# Fitting a minibinder to a haloacid dehalogenase

A leucine flanked by arginines marks a helical site near the C-terminus of the target, a haloacid dehalogenase from Chloroflexota. All structures and binding outcomes here are computed, and none has been checked by experiment.

Target sequence: MSNNQHQLRKLTEQAHTLLTSKHEAREQALRLSRSINQLSSISIRHVHRGEYQETIRLIDEIKVLLSKTKDIAIAHQEIYYAGFVQDAHKEYAEASLTLAFITGSDIPSPEDLGISYAPYLNGLGEVIGEMRRYILDRLRLGDTSRSEEILDLMDEIHTELFSLDFPEAITGGLRRTTDAMRGLIERTRGDLTTALRQQALEQNLGRLLERTPPEGLDEDNV

Starting binder: GDDDDDDDDDEDDKKIKKKIKKDFEKGEKAIEEIEEFADGLKDPEQSKQVKASAKAAKKAIKRMKSSKNLKAIPKDLKDFVQSILDYKKVVKAQ

Folding the sequences together gives this model.
């Protein structure tokens, strides 16, 4: 065996070791990211059902999974910044922020969540969709008590995110996220205004019916 | 001073009854228009609710019109008619 053939074999053996380690880390990061996404989706469902203690428990479980993705980054930093890991961080941010906004609690910072700003800001933009869902769900129950407050927060979120005019590579696609949310805000504003006018119509009908004598009684009998 | 006691009293009653009739007709027209407007709503549940409200209001107006003692259109009817107009305006703006 020539010296060059021996060196080539050693090279490919070293490559195989390094690529196997990277492949295994990537497979683990994929599994963790899928779990984070699933639990984030479940936790948002609980927020909309008013099950806030269960939401907190699930967010705490997600924090444990998220710390494991950071452990992978020590040896494989390119995997940590892979789109599927960053998307999972975005979903976690969305779930955590949805809980905070819906309950009226102080919102966590990116540092509190232990994630980068790009997934955090994109997660914040996705909360607009969950805020719309909350307003519409409460309208169906006849509860408009927080609708204007939440609509104002949606406007403020969009305004603040729109002001971050940086390249998509730096923001993780933030402009695309904020453009998608503008239509949701305007539809929500229209739906809320229509619902409020319908509620006024129903209230005025109720007063009209209370003034009108029951069937079989009229002013001629009095 | 002019003396217009008896004739003016009869003419005032006729004007009041004529105004009440006209005001009920405006209310009935508004309710019929909102019924037709509801057919064009995209949300079927919203359409159903508005139609049910219009139907209930029609019954209430019919009972009010059979009263012989009304001196003016009831405020509650005016408020309801106004809420119909406000609702239509908001939906049309969208």
């Amino acid at each position: 065996m020539s010296n060059n053939q021996h060196q080539l074999r050693k090279l490919t053996e070293q490559a195989h070791t390094l690529l196997t380690s990277k492949h295994e880390a990537r497979e683990q990061a994929l599994r963790l990211s899928r779990s984070i996404n699933q639990l984030s989706s479940i936790s948002i469902r609980h927020v909309h059902r008013g099950e806030y203690q269960e939401t907190i428990r699930l967010i705490d479980e997600i924090k444990v999974l998220l710390s494991k993705t950071k452990d992978i980054a020590i040896a494989h930093q390119e995997i940590y910044y892979a789109g599927f890991v960053q998307d999972a961080h975005k979903e976690y941010a969305e779930a955590s922020l949805t809980l905070a906004f819906i309950t009226g609690s102080d919102i966590p910072s990116p540092e509190d969540l232990g994630i980068s700003y790009a997934p955090y800001l994109n997660g914040l933009g996705e909360v607009i969709g969950e805020m719309r869902r909350y307003i519409l769900d409460r309208l169906r129950l006849g509860d408009t008590s927080r609708s204007e407050e939440i609509l104002d927060l949606m406007d403020e979120i969009h305004t603040e995110l729109f002001s971050l005019d940086f390249p998509e590579a730096i923001t993780g696609g933030l402009r695309r996220t904020t453009d998608a949310m503008r239509g949701l805000i305007e539809r929500t504003r229209g739906d809320l205004t229509t619902a409020l006018r319908q509620q006024a119509l129903e209230q005025n009908l109720g007063r009209l019916l209370e003034r009108t004598p029951p069937e079989g009684l009229d002013e001629d009998n009095v | 001073g002019d003396d217009d006691d008896d004739d003016d009293d009869d003419e005032d009653d006729k004007k009041i009854k004529k105004k009440i009739k006209k005001d009920f007709e405006k209310g009935e027209k508004a309710i019929e228009e909102i019924e037709e407007f509801a057919d064009g709503l995209k949300d079927p549940e919203q359409s159903k609710q508005v139609k049910a409200s219009a139907k209930a209001a029609k019954k209430a107006i019919k009972r009010m019109k059979s009263s012989k003692n009304l001196k003016a259109i009831p405020k509650d009817l005016k408020d309801f008619v106004q809420s119909i107009l406000d609702y239509k305006k908001v939906v049309k703006a969208q």

Positions 1 to 94 below belong to the binder, and all higher numbers to the target. Each design modifies the incumbent, the best binder so far, and is compared with it.

## Design 1

Q: Binder R63 rests on target T212, and D76 on R207, L208 and R211. What follows from R to Y at position 63 and D to L at position 76?

A: The design is predicted to bind far more weakly and is dropped. No reliable complex emerges, so contacts cannot explain why.

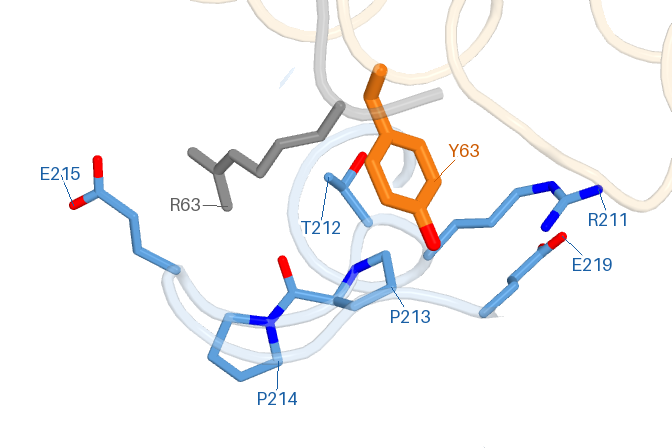
R to Y at position 63, overlaid on the incumbent's pose, with the old side chain gray, the new orange, and target residues including T212 and P213 blue. Throughout, dashed lines are the polar contacts of just the one model drawn; the text goes by what most predictions agree on, which may be fewer bonds.

## Design 2

Q: Like D76, binder A60 touches target L208. How do A to F at position 60 and D to N at position 76 fare?

A: They underperform badly in silico, leaving the incumbent in place. Docking is uncertain, though the ring may crowd L208.

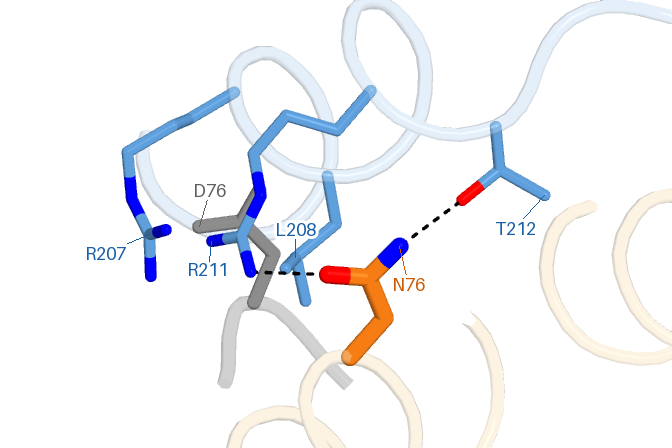
D to N at position 76, beside target R207, L208 and R211.

## Design 3

Q: Binder Q46 and Q49 both hydrogen-bond to target Q198. What about Q to L at position 46 and Q to Y at position 49?

A: Predicted binding is much weaker, with no dependable placement, and the pair is discarded. Removing both amides may leave Q198 without suitable partners.

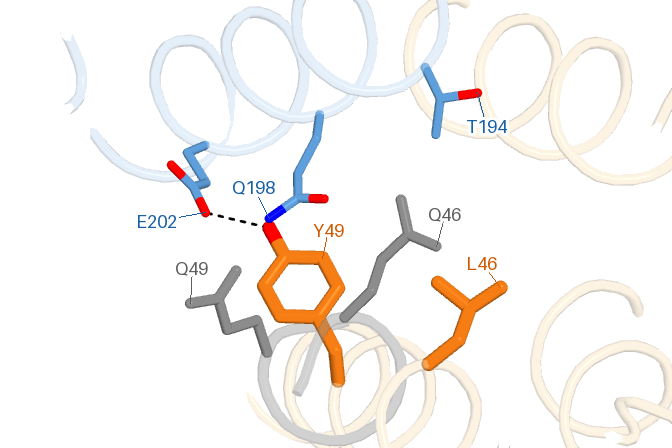
Q to L at position 46 and Q to Y at position 49, near target Q198.

## Design 4

Q: Binder A57 grazes target L205 and L208, while A60 meets L208. What do A to E at position 57 and A to L at position 60 do?

A: The design greatly underperforms in silico, so both alanines stay. Its placement is unresolved, but a charge beside leucines could be costly, as could added bulk.

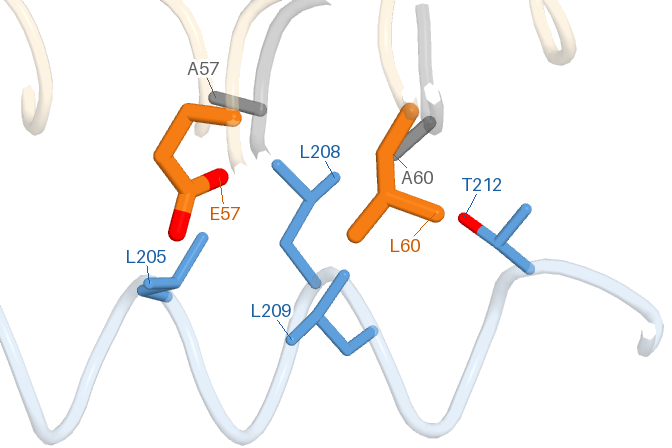
A to E at position 57 and A to L at position 60, overlaid on the incumbent's pose near target L205 and L208.

## Design 5

Q: Binder Q46 bonds to target Q198, and P74 leans on R211. What comes of Q to R at position 46 and P to G at position 74?

A: The pair is predicted to bind far more weakly and is set aside. Without a credible complex, the cause remains open.

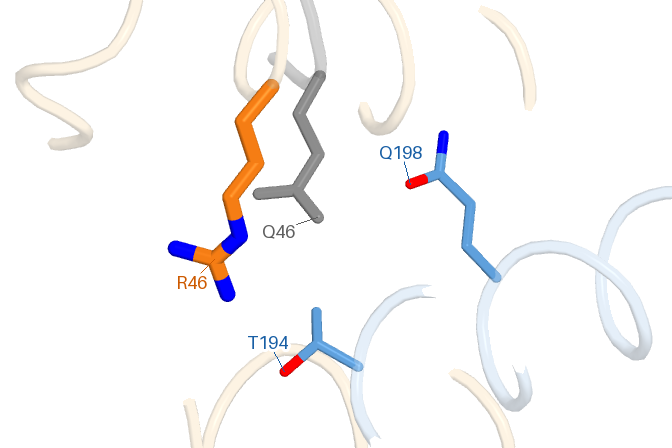
Q to R at position 46, overlaid on the incumbent's pose near target T194 and Q198.

## Design 6

Q: Binder R63 touches target T212, and V90 meets T193, T194 and R197. How do R to Y at position 63 and V to A at position 90 fare?

A: This design outperforms the incumbent in silico and replaces it. Y63 reaches P213 as well as T212, A90 keeps valine's partners, and Q94 gains a hydrogen bond to D191. Aromatic packing against proline may help, although neither substitution is tested alone.

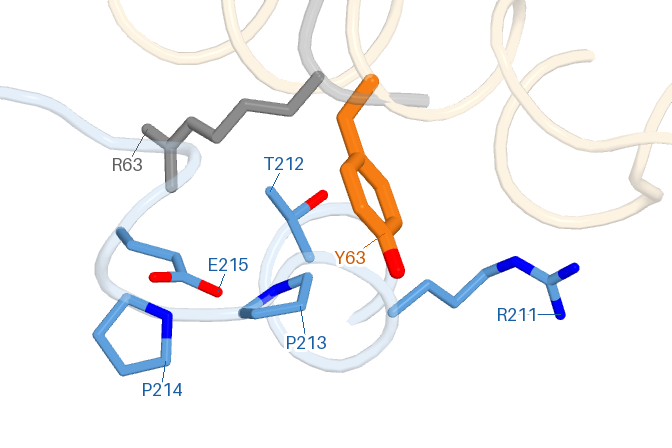
R to Y at position 63, beside target T212 and P213.

## Design 7

Q: Binder Y63 contacts target T212 and P213, I84 brushes L201, and Y87 meets R197, Q198 and L201. What follows from Y to W at position 63, I to P at position 84 and Y to Q at position 87?

A: Modelled binding is far weaker, and the incumbent stands. No trustworthy arrangement appears, possibly because proline disrupts the binder's third helix.

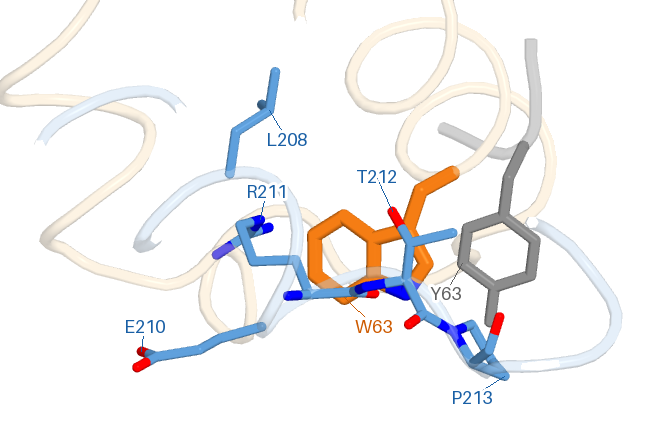
Y to W at position 63, overlaid on the incumbent's pose near target T212 and P213.

## Design 8

Q: Binder D43, in a loop, lacks a steady partner; M64 touches target L208, and Y87 meets R197, Q198 and L201. What about D to I at position 43, M to V at position 64 and Y to L at position 87?

A: The design is predicted to bind more tightly and becomes the incumbent. I43 reaches L136 and D191, V64 keeps L208, and L87 keeps R197 and Q198. As the binder shifts, S53 replaces Q46 and Q49 in bonding to Q198, Q46 bonds to the D191 backbone, and A60 leaves L208. The new hydrophobic contact at L136 plausibly contributes, but credit cannot be separated.

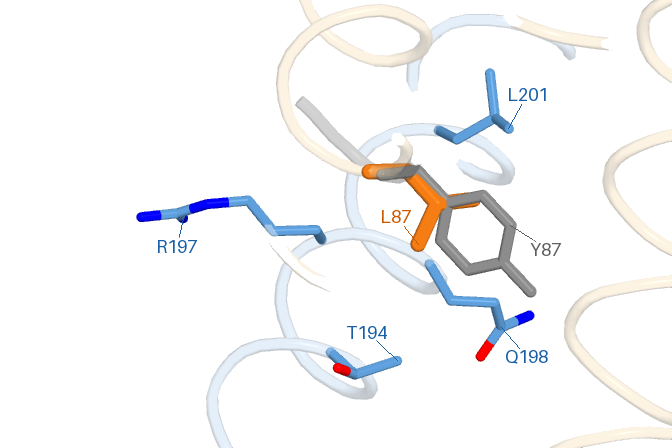
Y to L at position 87, beside target R197, Q198 and L201.

## Design 9

Q: Binder Q49 now only skims target Q198, and V64 sits against L208. What do Q to L at position 49 and V to F at position 64 do?

A: Predicted binding is about the same, so neither is kept. L49 stays peripheral, while F64 spans L208, L209 and T212. Y63 loses L209 and T212, and F80 loses N204, suggesting that contacts are merely traded.

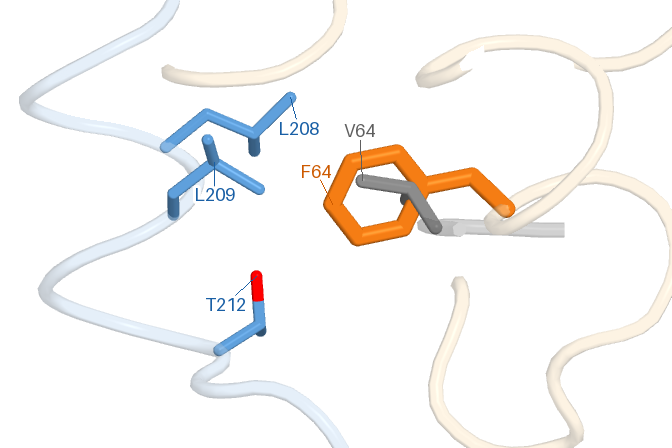
V to F at position 64, beside target L208, L209 and T212.

## Design 10

Q: Binder S53 hydrogen-bonds to target Q198 and E202, and L87 contacts R197 and Q198. How do S to Y at position 53 and L to M at position 87 fare?

A: They underperform heavily in silico and are dropped. Y53 lies against R197, Q198 and L201, and M87 keeps only R197. The binder moves, gaining contacts at T212 and E215 but losing those of I43 and the Q46 bond to D191. Tyrosine may be too large for serine's polar niche.

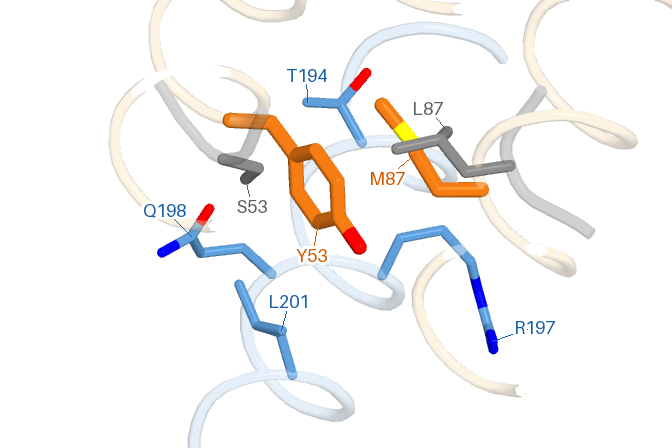
S to Y at position 53 and L to M at position 87, near target R197 and Q198, with the old binder overlaid on the new pose.

## Design 11

Q: Binder I73 touches target R211, D76 forms a salt bridge with it, and D86 meets R197. What comes of I to R at position 73, D to E at position 76 and D to W at position 86?

A: The design roughly ties in silico, and the incumbent stays. R73 keeps R211 and bonds to the R207 and L208 backbones, E76 touches R207 and L208, and W86 keeps R197. The new hydrogen bonds may offset the lost salt bridge.

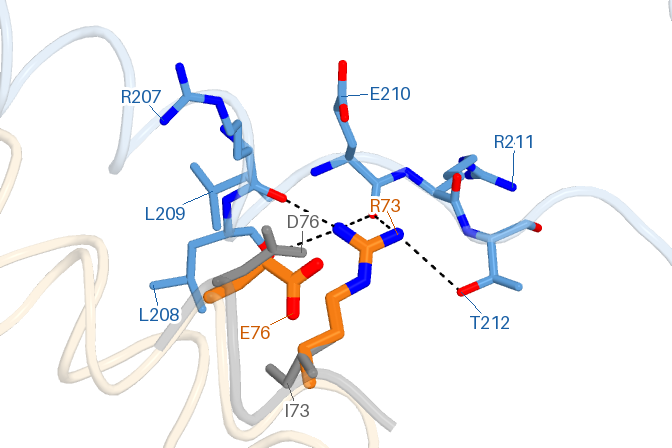
I to R at position 73 and D to E at position 76, near target R207, L208 and R211.

## Design 12

Q: Binder A56 grazes target L205, while F80 nestles among L201, N204, L205 and L208. What about A to V at position 56 and F to L at position 80?

A: The design is predicted to bind more weakly and is discarded. V56 and L80 both settle against L205, but position 80 loses its other partners. Leucine probably cannot cover the surface that the ring spans.

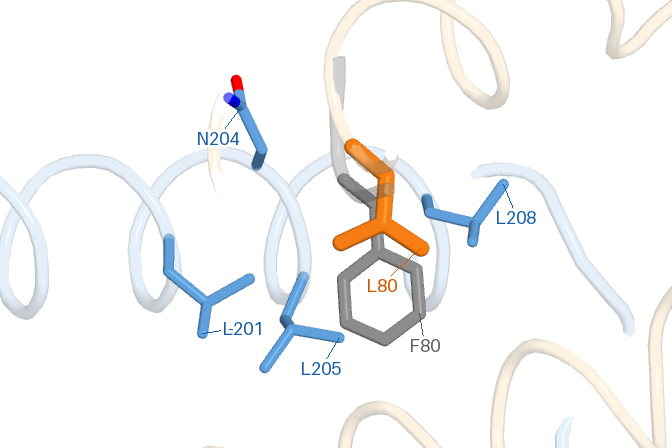
F to L at position 80, beside target L201, N204, L205 and L208.

## Design 13

Q: Binder Y63 rests on target L209 and T212; S83 touches L201 and bonds to N204. What follows from Y to W at position 63 and S to P at position 83?

A: The pair underperforms in silico and is not kept. In a shifted complex, W63 lies along T212 to E215, and P83 keeps only L201. D79 loses its bond to N204, V64 loses L208, and F80 loses L201. Proline lacks serine's hydroxyl and may distort the helix.

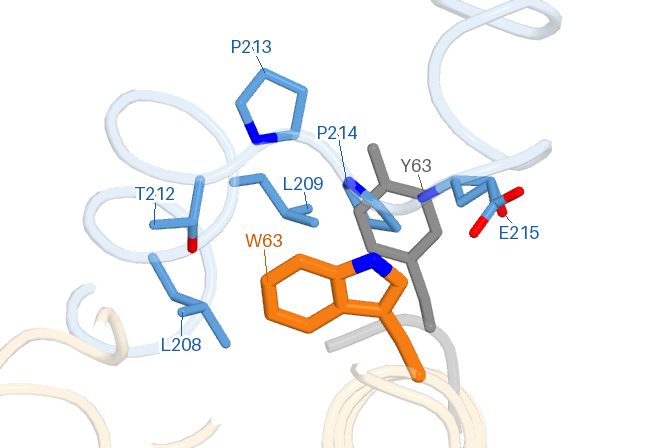
Y to W at position 63, near target T212, P213 and P214.

## Design 14

Q: Binder E45 lightly brushes target R140, as S67 does T212. How do E to F at position 45 and S to L at position 67 fare?

A: Predicted binding is tighter, making this the incumbent. F45 lies against L139 and R140, and L67 against T212. Larger nonpolar side chains likely firm up contacts at both edges, though their shares are unknown.

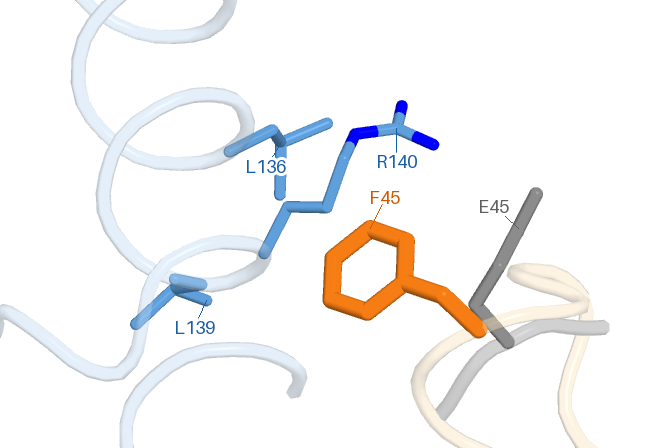
E to F at position 45, beside target L136, L139 and R140.

## Design 15

Q: Binder D79 makes a backbone hydrogen bond to target N204, and F80 spans L201, N204, L205 and L208. What do D to Q at position 79 and F to K at position 80 do?

A: The design is predicted to bind far more weakly, and the incumbent holds. No convincing complex forms, plausibly because lysine brings a charge into the leucine patch.

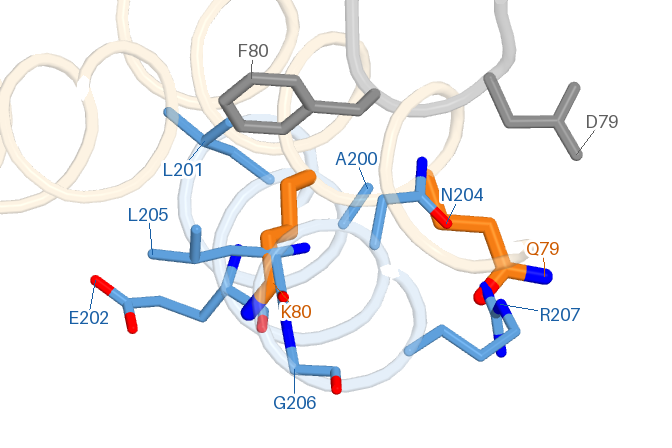
D to Q at position 79 and F to K at position 80, overlaid on the incumbent's pose near target L201, N204 and L205.

## Design 16

Q: Binder D12 and K29 have no lasting target contact, while D76 touches L208 and pairs with R211. What about D to E at position 12, K to V at position 29 and D to L at position 76?

A: Performance in silico is essentially level, so none is adopted. E12 and V29 still lack steady partners, L76 meets R207, L208 and R211, and Y63 gains a bond to the P213 backbone. These contacts may compensate for the salt bridge. The contrast with design 1 suggests that leucine's effect here depends on the surrounding sequence.

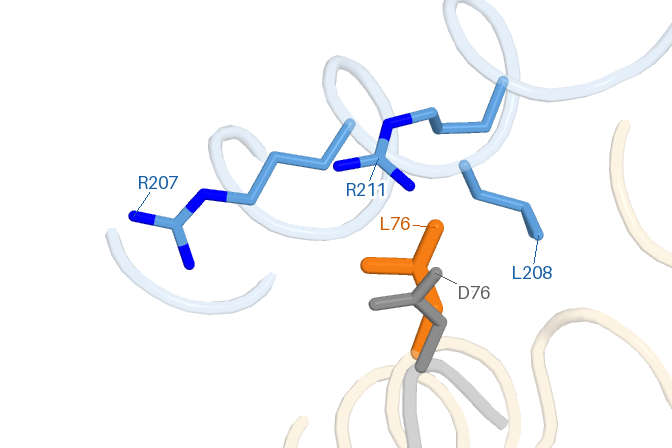
D to L at position 76, beside target R207, L208 and R211.

## What the target wants

Design 14 is the best overall and far outperforms the start in silico. It carries the substitutions of designs 6, 8 and 14.

Final binder: GDDDDDDDDDEDDKKIKKKIKKDFEKGEKAIEEIEEFADGLKIPFQSKQVKASAKAAKKAIKYVKSLKNLKAIPKDLKDFVQSILDLKKAVKAQ

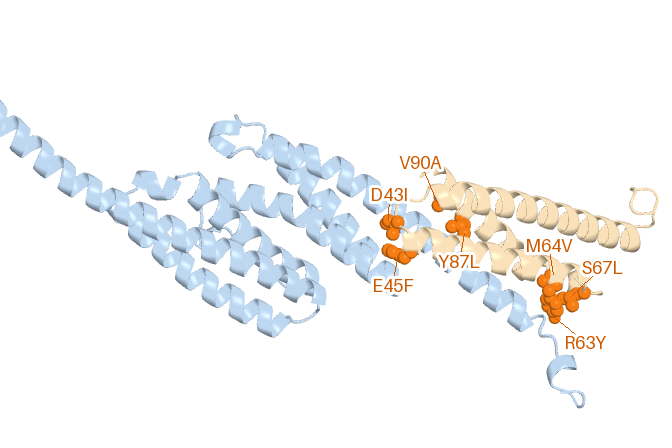
The final complex, with the target pale blue, the binder pale orange and substituted side chains as orange spheres.

The predictions favor an aromatic F80 against target L201, L205 and L208, supported by nonpolar A57, V64 and I84. Around this core, they favor polar partners: Q46 for the D191 backbone, a small S53 for Q198 and E202, and S83 for N204. At the edges, the favored combinations place hydrophobic I43 and F45 by L136 and L139, and Y63 and L67 by T212, with the smaller L87 and A90 along R197.

Positions 49, 64, 73, 76 and 86 accept some alternatives without predicted gain. Though drawn from combined substitutions, the predictions argue against charge at positions 57 and 80, a smaller side chain at 80, bulk at 53 and 60, and proline at 83 or 84.